The target was a fatty acid kinase subunit A-like middle domain-containing protein from unclassified Candidatus Omnitrophota.

Target sequence: MITKYALEFILHSKDSSPEIIKNSLAEFGNGLVVSLDSTQKENCNYRVSMITEDPTLVFDLCSQLGRIRSVKVQEAVV

Starting nanobody, numbered sequentially: QVQLQESGGGLVQPGGSLRLSCAASGTIDDDDLLGWYRQAPGKERELVASIFSNGITFYAESVEGRFTISRDNVKNTLYLQMNSLKPEDTAMYYCRDFSSGSWGQGTQVTVSS

A model of the two together, with the target as the first chain:
């Protein structure tokens, strides 16, 4: 049984862009959406959503790009 | 901001058990991802367990079935119950709050016959 997870989180990164974040995560999931989060005070906050089999790997990779906030995870069982 | 302090490490024989604690000073967001990392001498730091605010947990393959992560939001504390310890589990263990990016100081776990 392969369990997939829907992730949504805010990534705060000063040296990034939606394209850089997408390229870094593209191999680790599906349905990847990255946009600038207009609800935050600073322009360096990106809203990320994706489906992945390994949320911990995604967060470990993202922690190298910046800080992770407002994490939501839901199990998407078969 | 958030300050993290690990405790509960020590010297234990193979097959033994330890329970690590991570006390947080300051405010931990209820939505935060919390995790335990470890770093053995000469190796890279690795994420071994994580827990989400809704109770979903994840474990590295090397510790699956032996380690249990939990959190107590009333005490503002993160735990790692380690059972069936092996010499390969010897490392400095760190807790992390992914929202703030904060690390603790670390607690040493040594599994030696």
């Amino acid at each position: 049984m392969i369990t997939k997870y829907a992730l949504e989180f805010i990534l705060h990164s000063k040296d990034s862009s939606p394209e850089i974040i997408k390229n870094s995560l593209a191999e680790f999931g599906n349905g990847l959406v990255v946009s600038l989060d207009s609800t935050q005070k600073e322009n360096c906050n990106y809203r990320v959503s994706m489906i992945t089999e390994d949320p911990t790997l995604v967060f470990d990779l993202c922690s190298q790009l910046g800080r992770i906030r407002s994490v939501k995870v839901q199990e998407a069982v078969v | 901001q958030v300050q993290l302090q690990e405790s509960g490490g020590g010297l234990v024989q193979p097959g033994g058990s330890l329970r690590l604690s991570c006390a947080a000073s300051g405010t931990i967001d209820d939505d935060d991802l919390l995790g335990w990392y470890r770093q053995a001498p000469g190796k890279e730091r690795e994420l071994v367990a994580s827990i989400f605010s809704n109770g979903i947990t994840f474990y590295a393959e090397s510790v699956e079935g032996r380690f249990t992560i939990s959190r107590d939001n009333v005490k503002n504390t993160l735990y790692l119950q380690m059972n069936s310890l092996k010499p390969e589990d010897t490392a400095m263990y760190y807790c992390r709050d992914f929202s703030s990016g904060s690390w603790g100081q670390g607690t040493q776990v040594t599994v030696s016959s």

All structures and binding effects here were computed rather than measured, so they may be mistaken.

The L33W/F98L mutant was predicted to leave the nanobody less able to bind. In the starting design, which served as the template, L33 in CDR1 rested against the target's F59, and F98 in CDR3 against S63 on the same target helix. The mutant could not be placed reliably. Tryptophan may have been too bulky or leucine too small, but their effects could not be separated.

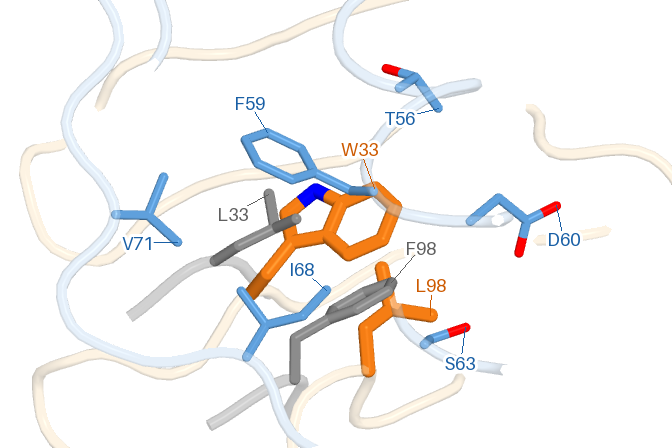
L33W/F98L near target F59 and S63, with old side chains in gray, new ones in orange and target residues in blue. These views use one predicted model apiece and draw its polar contacts as dashes; a bond that most other predictions lack is treated as absent in the text.

I56Y was modelled as neutral for binding. This CDR2 isoleucine touched the target's V73, while tyrosine also reached target Y5 and Q74. The wider contact brought no clear benefit, so the template stayed.

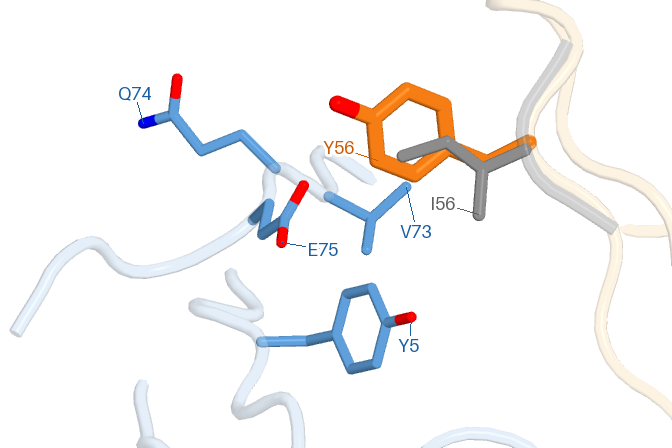
I56Y beside target Y5, V73 and Q74.

With R96Q, the computed outcome was a decline. R96 in CDR3 had donated a hydrogen bond to the target's S63, and the mutant had no dependable binding pose. The shorter, uncharged glutamine may have been unable to replace that bond.

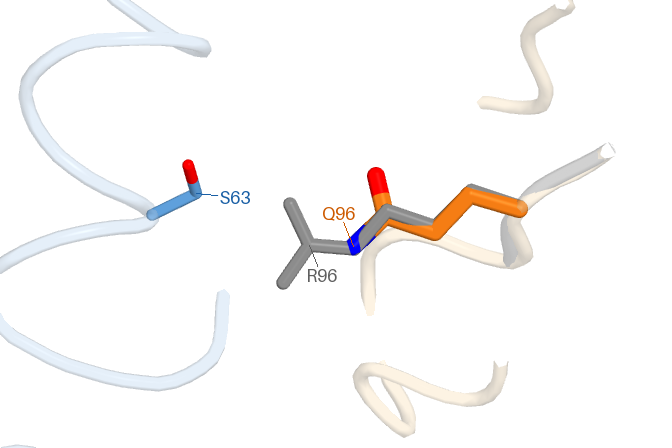
R96Q, overlaid on the template's pose, with target S63.

The S99Y mutant was expected to bind about as well as the template. Serine at this CDR3 position only grazed target R67, I68 and R69. Tyrosine lay against the latter two and hydrogen-bonded to the target's V71 backbone, so the contacts did not explain the lack of gain. The serine stayed.

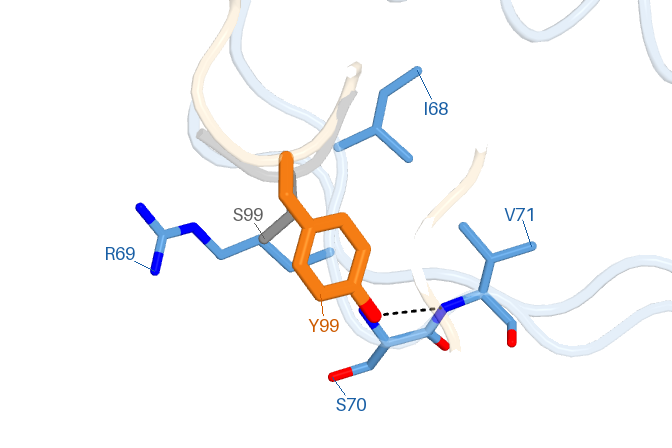
S99Y alongside target I68, R69 and V71.

N54V/R96Q was unfavorable for predicted binding. N54 in CDR2 had hydrogen-bonded to the target's V73 backbone, which a valine side chain cannot do, and R96 to target S63. No convincing pose emerged. Since R96Q was harmful alone, the part played by N54V remained unknown.

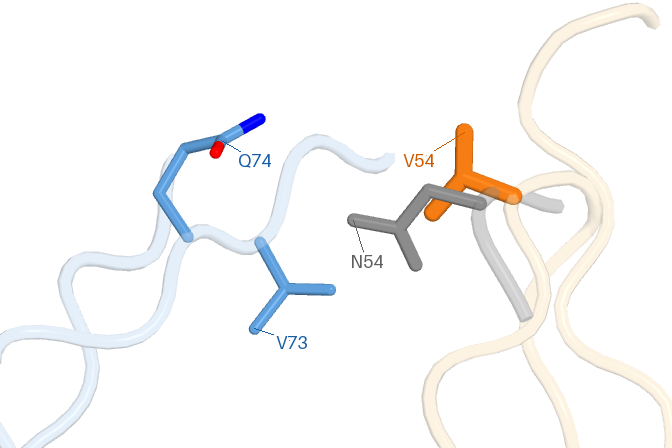
N54V, overlaid on the template's pose, near target V73 and Q74.

The CDR3 mutation G101Q produced essentially no change in modelled binding. Glutamine leaned on the target's R67, which glycine had hardly reached. Contact between two flexible polar side chains may be worth little, and the mutation was not kept.

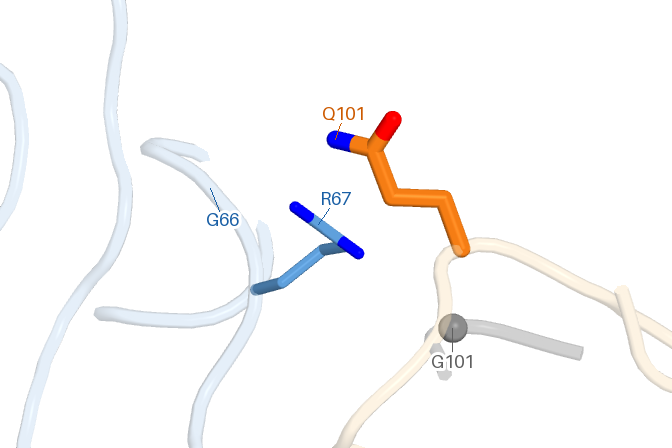
G101Q next to target G66 and R67.

The D31G/F58L mutant was predicted to be about as able to bind as the template. In CDR1, D31 skimmed target V71, and glycine remained on the fringe of target S70 and V71. In CDR2, leucine preserved the phenylalanine's contacts with target Y5 and P55, suggesting that this patch did not require an aromatic ring. Neither mutation was carried forward.

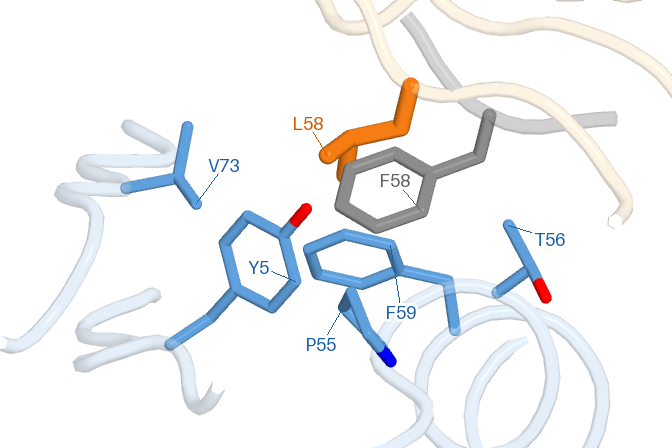
F58L among target Y5, P55, F59 and V73.

F52N was computed to be favorable for binding, and it became the template. The CDR2 phenylalanine had covered target F59, V71 and V73, whereas asparagine stayed against V71 and hydrogen-bonded to its backbone. Elsewhere, the binder's L33 gained contact with target V71, and its D31 formed hydrogen bonds with target S70, including one between backbones. The bonds from binder S50 to target T56 and from binder N54 to target V73 were lost. The smaller, polar residue probably let CDR1 settle closer to the target's S70 and V71 loop.

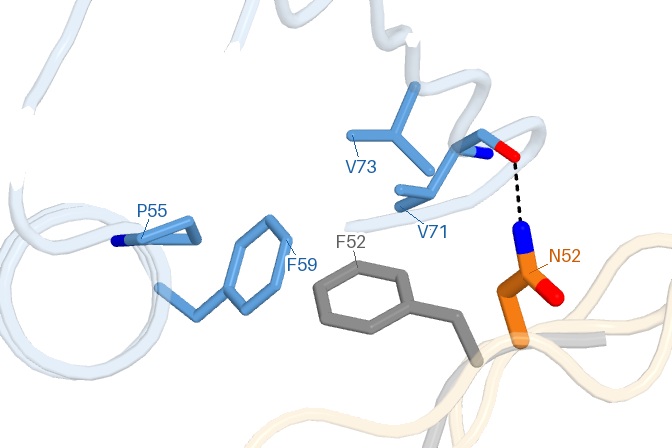
F52N with target F59, V71 and V73.

When L34M/F58I was introduced, predicted binding fell sharply. L34 in CDR1 had no consistent target contact, while F58 sat against target P55, F59 and V73. Methionine might have disturbed the nanobody's own packing, or isoleucine might have fitted poorly with its neighbors in this template. With paired mutations and no reliable pose, the cause stayed open.

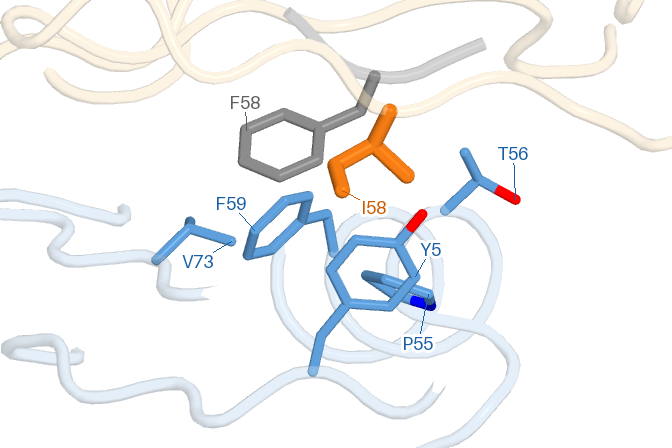
F58I facing target P55, F59 and V73.

The S99E mutant was expected to be far less able to bind. In this template, S99 paired its backbone with that of target I68 and rested against target R69. Glutamate might seem a natural partner for that arginine, yet the mutant could not be positioned with confidence. One possibility is that its charge was unwelcome near the binder's acidic CDR1, which already engaged R69.

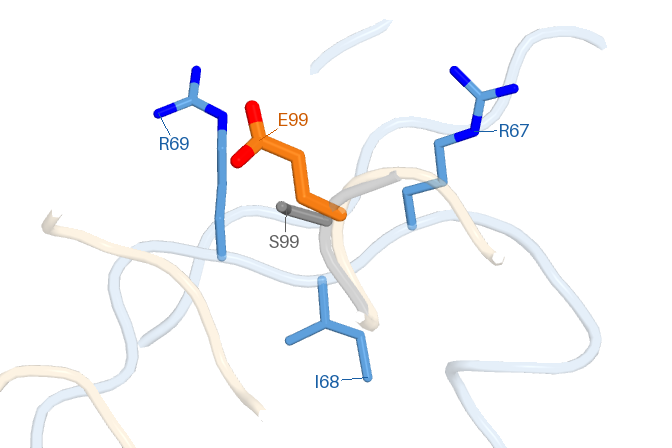
S99E, overlaid on the template's pose, with target R67, I68 and R69.

D31H was strongly unfavorable in the prediction and yielded no trustworthy pose. Once peripheral, D31 now formed a salt bridge with target R69 as well as hydrogen bonds with target S70. Histidine removed the negative charge and added a ring, probably disrupting that network. The earlier tolerance of glycine here dated from before those contacts formed.

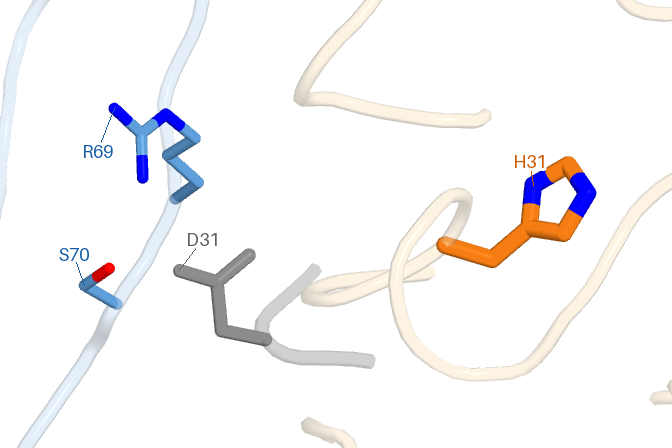
D31H, overlaid on the template's pose, beside target R69 and S70.

CDR2 received I56Y/Y59N, and modelled binding improved, making this the template. Tyrosine at position 56 lay on target V73, as isoleucine had. The binder's Y59 had scarcely met target T56, but N59 hydrogen-bonded to it through its own backbone. Because I56Y alone had been neutral, Y59N may have mattered more, though that comparison involved an older template.

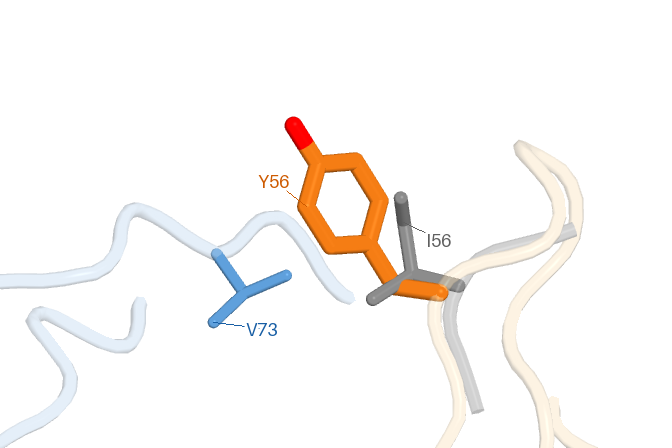
I56Y against target V73.

The S99E mutant of this new template was predicted to be much less able to bind. S99 had still been paired with target I68 and touching target R69, and glutamate again left the pose uncertain. The CDR2 changes had apparently done nothing to accommodate an acid here.

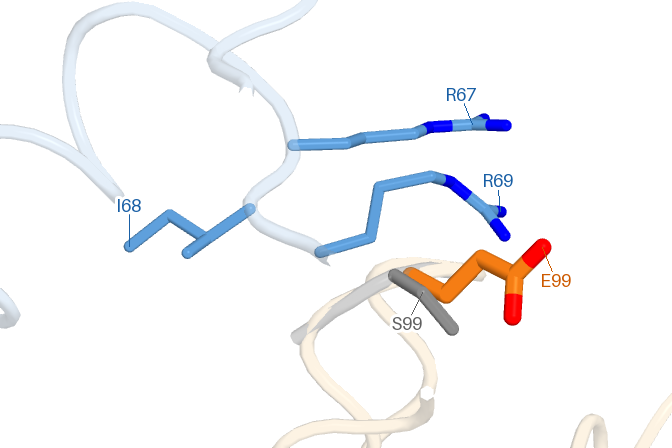
S99E, superimposed on the template's pose, near target R67, I68 and R69.

N52F/Y56I, which restored two starting residues, was highly unfavorable for computed binding. Phenylalanine again covered target F59, V71 and V73, but without asparagine's bond to the V71 backbone. Isoleucine still touched V73. Although binder F58 gained contact with target Y5, binder D31 lost its hold on target S70. This largely reversed the changes seen with F52N, pointing to position 52 as the likelier cause.

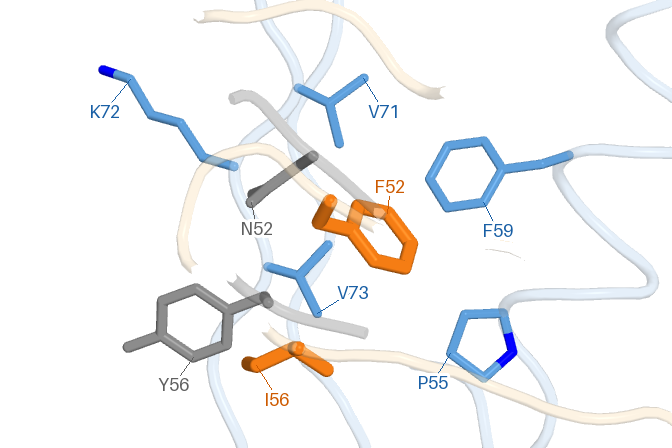
N52F/Y56I with target F59, V71 and V73.

For F58Y, the predicted result was a steep decline, with no credible pose. F58 had nestled against target P55, F59 and V73. Tyrosine adds only a hydroxyl, which may have crowded this hydrophobic patch or been buried without a hydrogen-bond partner.

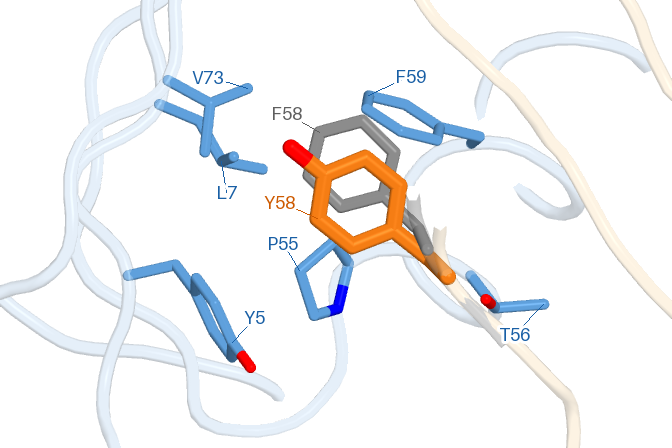
F58Y among target Y5, L7, P55, F59 and V73.

The Y56I/T57A mutant was expected to bind about as well as the template, and was not adopted. Isoleucine only brushed target V73, where tyrosine had made firmer contact, and binder F58 picked up target Y5. Neither threonine nor alanine at position 57 engaged the target consistently. This tolerance added to the suspicion that N52F had driven the earlier loss.

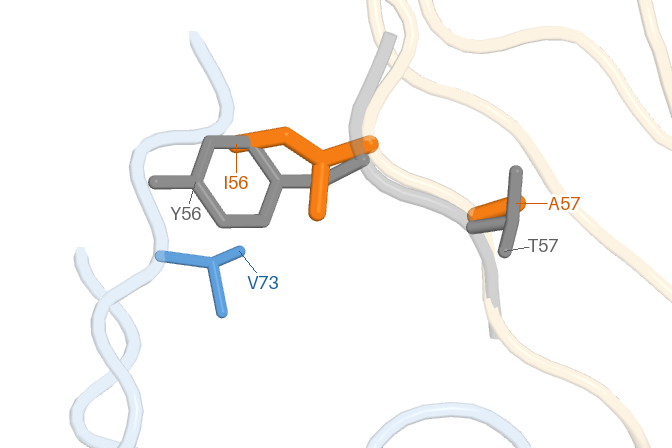
Y56I/T57A near target V73.

S50V/F58I was favorable for predicted binding and became the template. In CDR2, S50 had barely reached target F59, whereas valine packed against its ring. Isoleucine at position 58 kept target P55 and V73 while trading F59 for Y5. The binder's framework Y37 gained packing against target D60 but lost a hydrogen bond to target S63. Binder L33's contact with target I68 and binder N59's bond to target T56 also disappeared. F58I had fared badly alongside L34M, so valine may have helped by taking over the contact with F59, although neither mutation was tested alone.

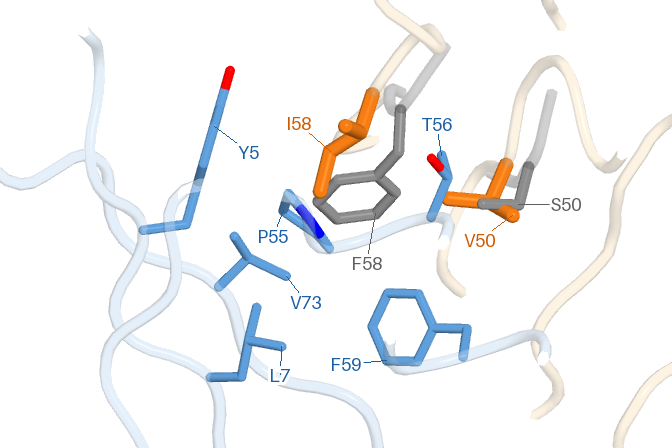
S50V/F58I facing target Y5, P55, F59 and V73.

The best design overall carried S50V/F52N/I56Y/F58I/Y59N. It was predicted to bind far better than the starting nanobody, and its interface was modelled with confidence.

Final sequence: QVQLQESGGGLVQPGGSLRLSCAASGTIDDDDLLGWYRQAPGKERELVAVINSNGYTINAESVEGRFTISRDNVKNTLYLQMNSLKPEDTAMYYCRDFSSGSWGQGTQVTVSS

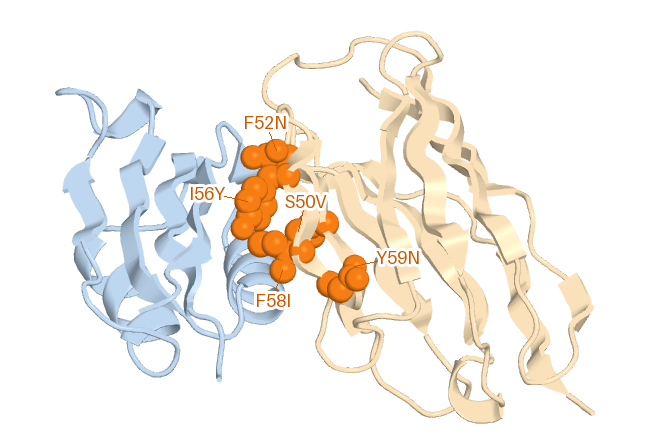
The final complex, with the target in pale blue, the binder in pale orange and side chains that differ from the start as orange spheres.

Taken together, the predictions favored moderately sized hydrophobic side chains over the target's Y5, P55, F59, V71 and V73, supplied by binder L33, V50 and I58. Binder position 56 accepted either isoleucine or tyrosine beside V73. Along the target helix, the preferred design placed L47 against target T56 and D60, and used Y37 and R96 to hydrogen-bond to target D60 and S63, respectively. Arginine was preferred to glutamine at position 96, though it ended up near the like charge of target R67.

Along the target stretch from R67 to V71, the predictions favored polar and backbone contacts. Binder N52 bonded to the V71 backbone, acidic D29 and D31 formed salt bridges with target R69, and D31 also held target S70. In CDR3, F98 packed against target S63 and I68, while the backbones of F98, S99 and S100 bonded to target I68 or R67. The models argued against glutamate at binder position 99, histidine at 31, tyrosine at 58 and a return to phenylalanine at 52, and simply adding contact with larger neutral side chains at 56, 99 or 101 earned no clear gain.